The starting design was a 91-residue minibinder that lay against an ester cyclase from Bacteroidota, touching it mainly through helices 2 and 4.

Target sequence: MITDQTTDGLAKALTQQEIDTLKTFYGLFSKRDYSVIEQILAPDWQDIPLGPDQQDGPAGYKVLVQGFTEAFPDVIVNVHEIFGTHERAGVRAEMVFTHGNEFMGIPPTNQKLTIAIHEFHHLKNGRLEKTWHLEDWLTMLLQTGAWPAKSN

Starting binder sequence: MDKLFKYLYKFVDDEEDPFMNAQLRALAERIAEVFENYPASKFAGIDLDDPLFERFLRYIARQFASFNPDIDEDELVEIFKELIKKKQEEN

Modelled complex:
Amino acid sequence: MITDQTTDGLAKALTQQEIDTLKTFYGLFSKRDYSVIEQILAPDWQDIPLGPDQQDGPAGYKVLVQGFTEAFPDVIVNVHEIFGTHERAGVRAEMVFTHGNEFMGIPPTNQKLTIAIHEFHHLKNGRLEKTWHLEDWLTMLLQTGAWPAKSN
Amino acid sequence: MDKLFKYLYKFVDDEEDPFMNAQLRALAERIAEVFENYPASKFAGIDLDDPLFERFLRYIARQFASFNPDIDEDELVEIFKELIKKKQEEN
Repeated sequence: MITDQTTDGLAKALTQQEIDTLKTFYGLFSKRDYSVIEQILAPDWQDIPLGPDQQDGPAGYKVLVQGFTEAFPDVIVNVHEIFGTHERAGVRAEMVFTHGNEFMGIPPTNQKLTIAIHEFHHLKNGRLEKTWHLEDWLTMLLQTGAWPAKSN
Repeated sequence: MDKLFKYLYKFVDDEEDPFMNAQLRALAERIAEVFENYPASKFAGIDLDDPLFERFLRYIARQFASFNPDIDEDELVEIFKELIKKKQEEN
């Protein structure tokens, strides 16, 4: 295995292994090969913040992706940009799916939704250790227009 | 939008994890752009007193707060409500 040359005080680039791990992580939504989860997520990986019913760690993430893909079978995640330094990566992506089931309290609208995703990851030994995630759910609300109108 | 930018801009130059703060800012700027470009009619149906809507906003605010511990979840929820209310009042 080829490792990056390290100079004290200088940031190293993301390795190809780290880039491949990130692409595989987002590809779970479309490829659904869950056998790779233990290759790309550390056993103590943290999703930050956890969803209300999400189990911590890789097992919880598997259940989350399975549930999301079951509810929204056409979901994909398009990765637009990966940037950072060794062991520290930012990702700009989007999640695309048809809103065919209830999601986050919004009844199904059958509209095609595109939701911006901005995430930051810590990696170690080519696996994700922590993921901070921001999804643009507020824009999703505006795309759907489904929240009940005020009574007059 | 000035209020959301003004609040979050305080955290952009934080020396801790500059990539993390950049993601926070990028999403906040995207949200601000959406508020400017969407017509007021898209906001008309939102009931700011609905407890389910309150939980929705609080989850979003929690995501921002997880990126920087100096972000106050409660304050951010109120900022989001004020932005929506302002859009509801546009002619």

Binder helix 2 ran from the target's Phe83 and Phe120, past His118, to Leu142. Helix 4 covered the target's strand from Trp132 to Glu135 and a hydrophobic patch around Trp137, Leu138, Leu141 and Trp147. The structures were predicted and every judgment of binding was inferred from them, with nothing measured. Each variant was built on and compared with the reference, the best design up to that point.

## Variant 1: positions 53 and 60

With F53L and I60Q, both in helix 4, the binder was more likely to bind, by the model. Leu53 kept the phenylalanine's contact with the target's Trp147 but no longer reached Leu141. Ile60 had packed against the target's Trp137 and Leu138, whereas Gln60 hydrogen-bonded to their backbone and that of Glu135. An amide can satisfy backbone groups that a hydrocarbon only covers, a plausible source of the gain, although the swaps were not separated. Both were carried forward in the new reference.

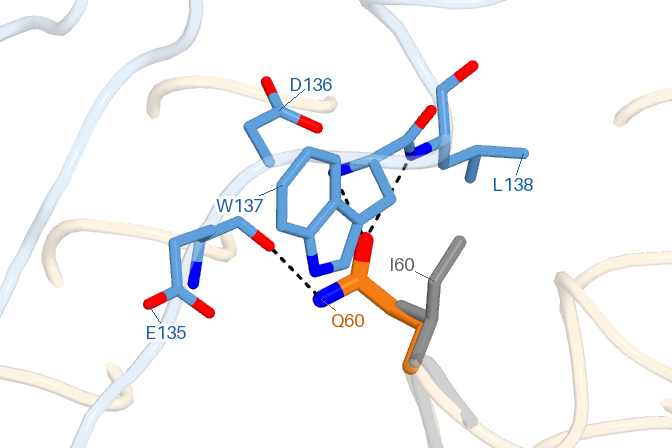
I60Q beside the target's Glu135, Trp137 and Leu138, with the old side chain gray, the new one orange and target residues blue. Throughout, dashed lines are the polar contacts of just the one model drawn; the text follows the consensus of the predictions, so the two can differ.

## Variant 2: position 19

F19V, in helix 2, left the predicted likelihood of binding about the same. Like the phenylalanine, valine touched the target's Phe83, Gly84 and Phe120, and it added Ala89. This patch apparently did not require an aromatic ring. The reference kept Phe19.

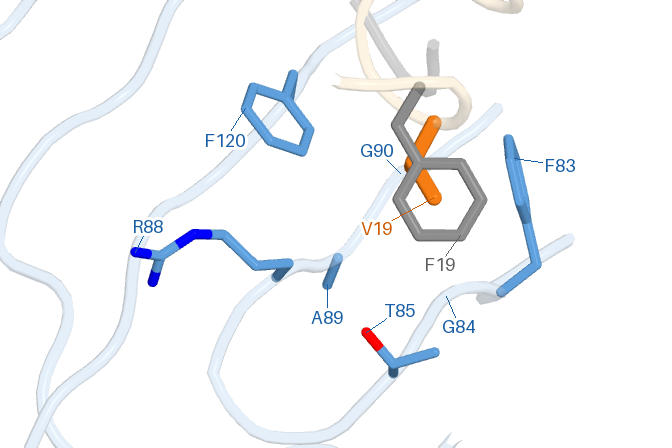
F19V with the target's Phe83, Gly84, Ala89 and Phe120.

## Variant 3: position 19

The swap F19Y was computed to be neutral. Tyrosine retained the phenylalanine's packing and also met the target's Thr85, but its hydroxyl gained no hydrogen bond to the target. It was not adopted.

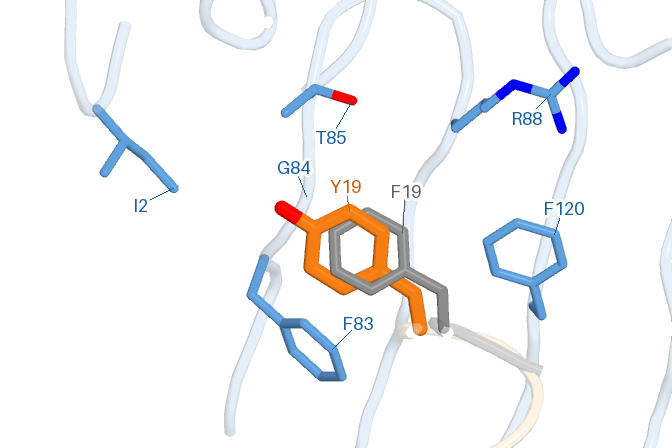
F19Y near the target's Phe83, Gly84, Thr85 and Phe120.

## Variant 4: positions 66 and 67

Together, S66V and F67Y in helix 4 were computed to be unfavorable. Val66 packed against the target's Ile48 and Pro49, which serine had only grazed. Phe67 had rested on the target's Trp132, His133 and Leu134; Tyr67 traded His133 for Phe120 and hydrogen-bonded to the backbone of His118, Phe120 and Trp132. These added contacts did not explain the decline. Burying a hydroxyl or placing β-branched valine in a helix may have been costly, and neither swap was kept.

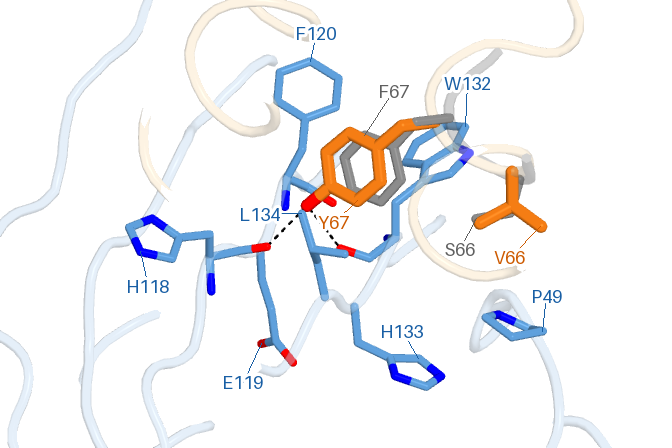
S66V and F67Y with the target's Pro49, Phe120, Trp132, His133 and Leu134.

## Variant 5: positions 56 and 57

Combining F56M and L57K in helix 4 made no clear difference to predicted binding. Met56 still met the target's Met104 and Leu141, while exchanging Ile106 and Trp147 for Trp137 and Met140. A flexible hydrophobic chain thus seemed able to stand in for the ring. Lys57, like the leucine, only brushed the target's Leu138. The reference stood.

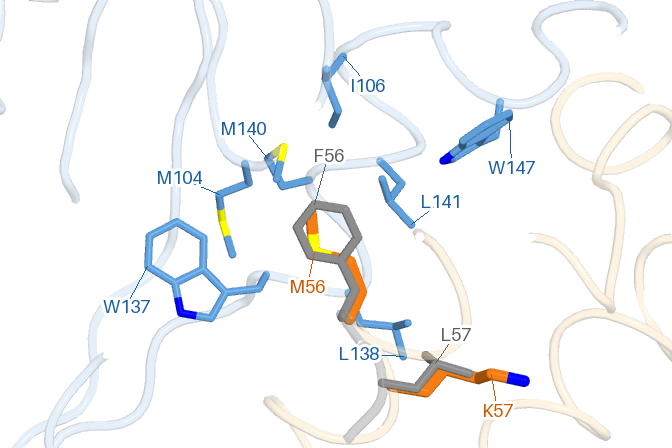
F56M and L57K by the target's Met104, Trp137, Leu138 and Leu141.

## Variant 6: positions 17 and 53

A variant carrying D17N and L53F was about as likely to bind as the reference, by the model. In its loop, Asp17 had scarcely reached the target's Arg88, and asparagine held no lasting contact. Phe53 regained the target's Leu141 alongside Trp147. That this reversal cost nothing evident pointed to Gln60 as the source of the earlier gain, though the accompanying D17N left some doubt. Neither swap was retained.

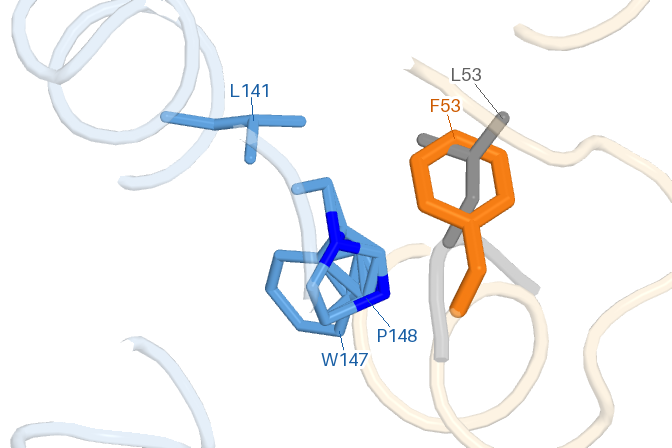
L53F with the target's Leu141, Trp147 and Pro148.

## Variant 7: positions 43 and 67

F43A and F67I left the binder less likely to bind, by the model. In helix 3, alanine gave up Phe43's contact with the target's Leu142. Ile67 still touched the target's Trp132 and Leu134 but lost His133. Both swaps removed a broad hydrophobic ring, so either could have been responsible, and both were dropped.

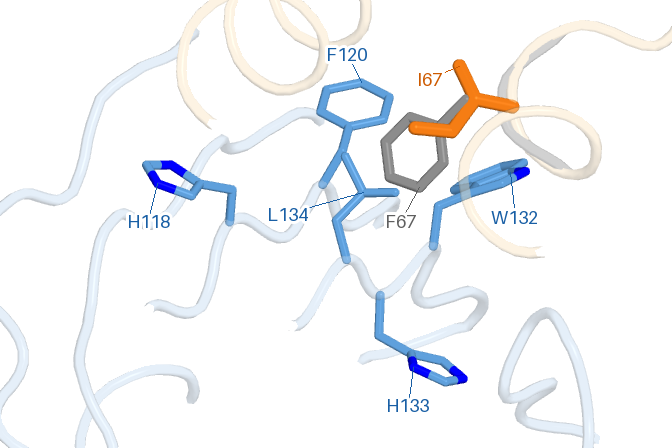
F67I against the target's Trp132, His133 and Leu134.

## Variant 8: positions 27 and 63

The model rated the pairing of L27I and Q63N unfavorable. In helix 2, Ile27 met the same target residues as leucine: His118, Leu134 and Asp136. In helix 4, Gln63 had hydrogen-bonded to the target's His133 and Glu135 and packed against Pro49 and Leu134. Asparagine, one methylene shorter, kept only Leu134 and bonded to Trp137 instead. The lost network was the likelier cause, though the swap was not tested alone. The reference was unchanged.

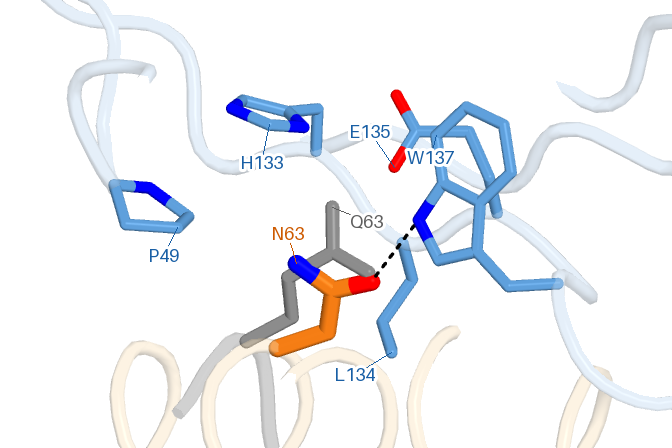
Q63N among the target's Pro49, His133, Glu135 and Trp137.

## Variant 9: position 23

With Q23I in helix 2, predicted binding hardly moved. Gln23 had hydrogen-bonded to the backbone of the target's Val91 and Glu119. Isoleucine could not do so, but packed against Phe83, His118 and Phe120, which may have compensated. Glutamine stayed.

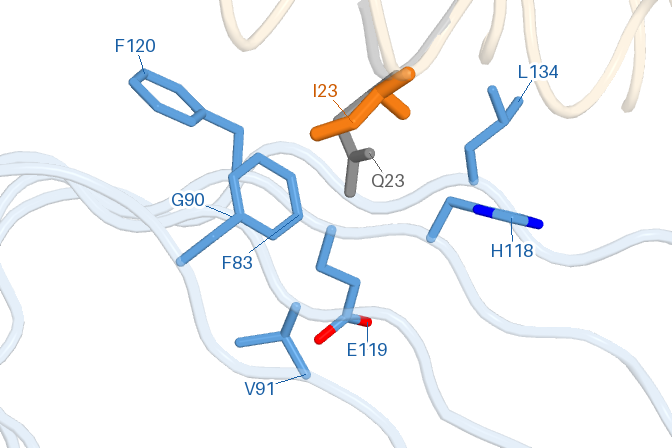
Q23I with the target's Phe83, Val91, His118, Glu119 and Phe120.

## Variant 10: position 19

F19L made the binder neither more nor less likely to bind, by the model. Leucine preserved the contacts with the target's Phe83, Gly84 and Phe120 and also reached Arg88. As with valine and tyrosine, covering this patch seemed to matter more than exact shape. Phe19 remained.

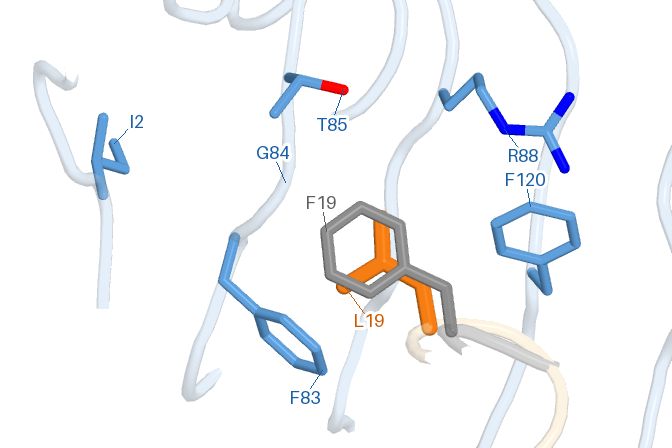
F19L beside the target's Phe83, Gly84, Arg88 and Phe120.

## Variant 11: positions 18 and 60

Introducing P18M and Q60Y was computed to be unfavorable. Position 18, in helix 2, had no steady contact with the target as either residue. Tyr60 bonded to the target's Asp136 and packed against Trp137 and Leu138, but forfeited glutamine's backbone hydrogen bonds. The bulky ring probably suited this site less well, although losing proline might also have altered the helix. Both swaps were discarded.

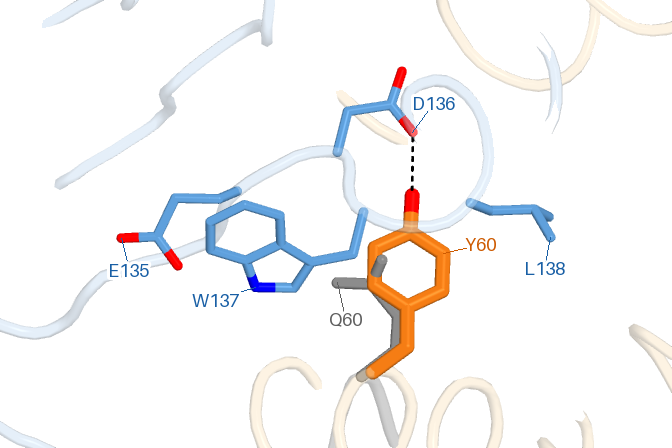
Q60Y with the target's Glu135, Asp136, Trp137 and Leu138.

## Variant 12: position 27

By the model, L27H made the binder more likely to bind. Histidine kept leucine's packing against the target's His118, Leu134 and Asp136, added Glu135, and hydrogen-bonded to His118. A ring that both packs and bonds presumably suited this partly polar surface better than a hydrocarbon did. The gain came even though the binder's Gln60 lost its bonds to the target's Trp137 and Leu138. His27 joined Leu53 and Gln60 in the new reference.

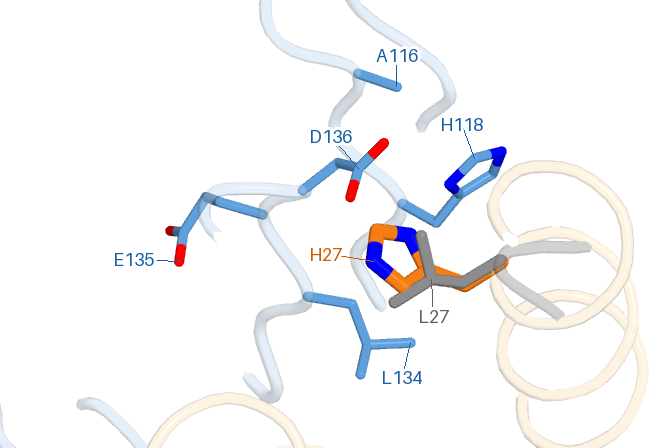
L27H near the target's His118, Leu134, Glu135 and Asp136.

## Variant 13: position 45

The loop swap G45K was computed to have little effect. Glycine had skimmed the target's Trp147, and lysine only skimmed Pro148, Ala149 and Lys150, apparently too loosely to matter. It was not carried forward.

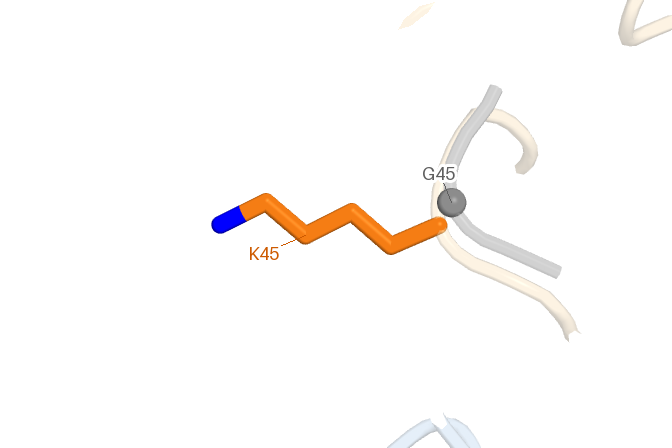
G45K, with no target residue close enough to be drawn.

## Variant 14: positions 53 and 59

L53Q with Y59N left the modelled chance of binding roughly level. Gln53 lay against the target's Trp147 as leucine had. Asn59, also in helix 4, lost tyrosine's packing on the target's Trp137 and just grazed Met104. Meanwhile, the binder's Gln63 exchanged its bonds to the target's His133 for one to the backbone of Glu135, suggesting that its exact partners could vary. The reference was retained.

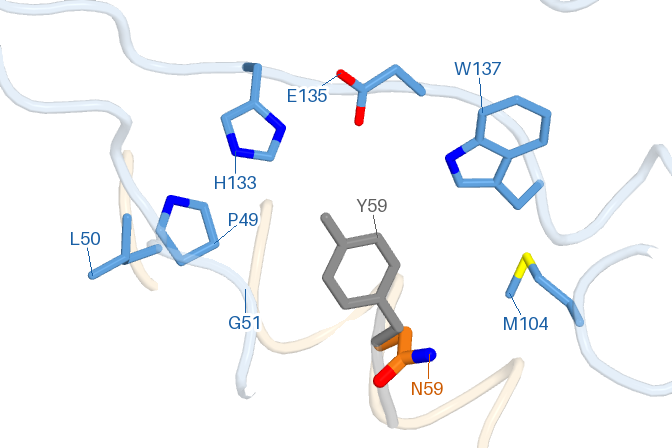
Y59N with the target's Met104, His133, Glu135 and Trp137.

## Variant 15: position 23

Q23M was neutral in the model. Methionine lacked glutamine's backbone hydrogen bonds but kept its packing against the target's Phe83, His118 and Glu119, adding Gly90 and Val91. As with isoleucine, packing seemed to substitute for polar bonding, and the reference kept Gln23.

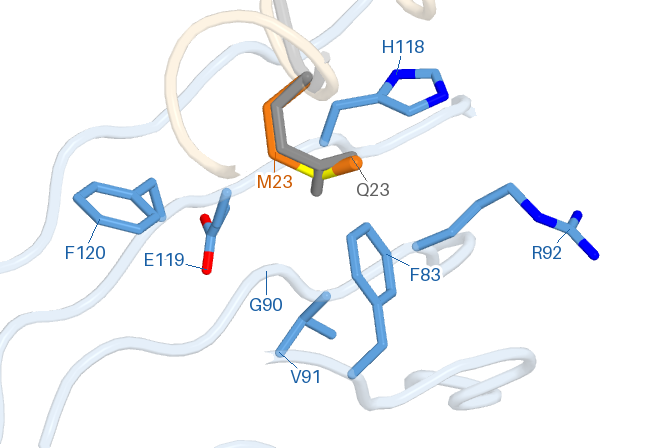
Q23M beside the target's Phe83, Gly90, Val91, His118 and Glu119.

## Variant 16: positions 46 and 50

The loop swaps I46L and D50S scarcely altered the computed likelihood of binding. Leu46 touched the target's Trp147 just as isoleucine had, while Ser50 let go of Pro148, a contact that was apparently dispensable. Neither was adopted.

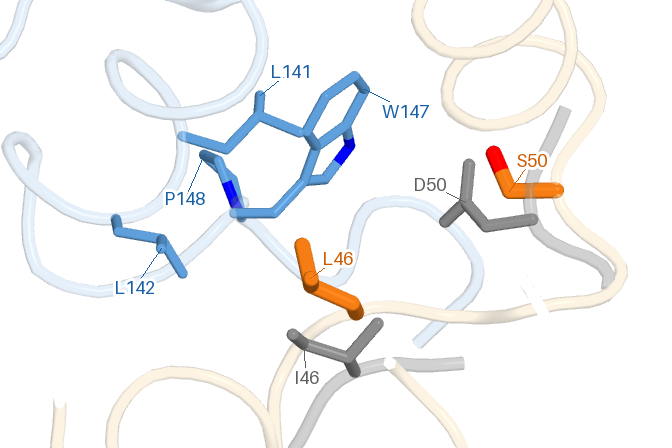
I46L and D50S near the target's Trp147 and Pro148.

## The resulting design

The best design was variant 12, which carried L27H, F53L and I60Q. By the model, it was far more likely to bind than the starting design, and its interface was predicted with confidence.

Final binder sequence: MDKLFKYLYKFVDDEEDPFMNAQLRAHAERIAEVFENYPASKFAGIDLDDPLLERFLRYQARQFASFNPDIDEDELVEIFKELIKKKQEEN

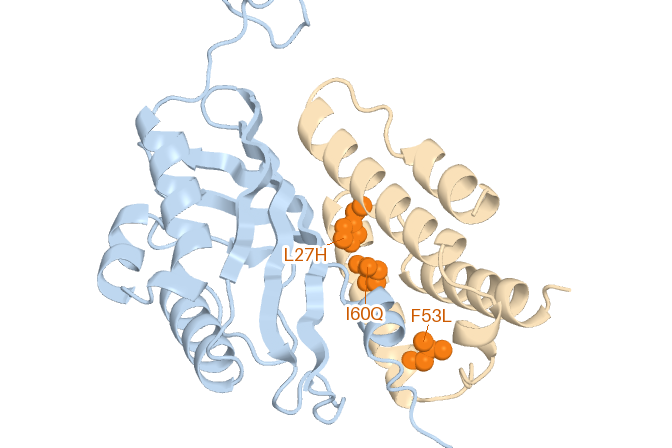
The final complex, with the target pale blue, the binder pale orange and the side chains that differ from the start as orange spheres.

## What the target wants

The predictions favored polar side chains of the right reach at the center of the interface. Histidine at binder position 27, bonding to the target's His118, had the clearest support because it was introduced alone. Paired swaps suggested glutamine at 60, facing the target's backbone around Glu135, and at 63, reaching His133 and Glu135.

Around this center, the predictions favored hydrophobic cover: phenylalanine at binder position 67 over the target's Trp132 and Leu134, phenylalanine or methionine at 56 against Met104 and Leu141, and possibly phenylalanine at 43 against Leu142. Position 19 accepted varied hydrophobic shapes, 23 accepted either bonding or packing, and 53 and the tested loop positions were tolerant.

The changes to avoid, each seen only within an unfavorable pair, were tyrosine at 60, the shorter asparagine at 63, tyrosine or isoleucine at 67, and alanine at 43. Extra contacts alone did not ensure better predicted binding.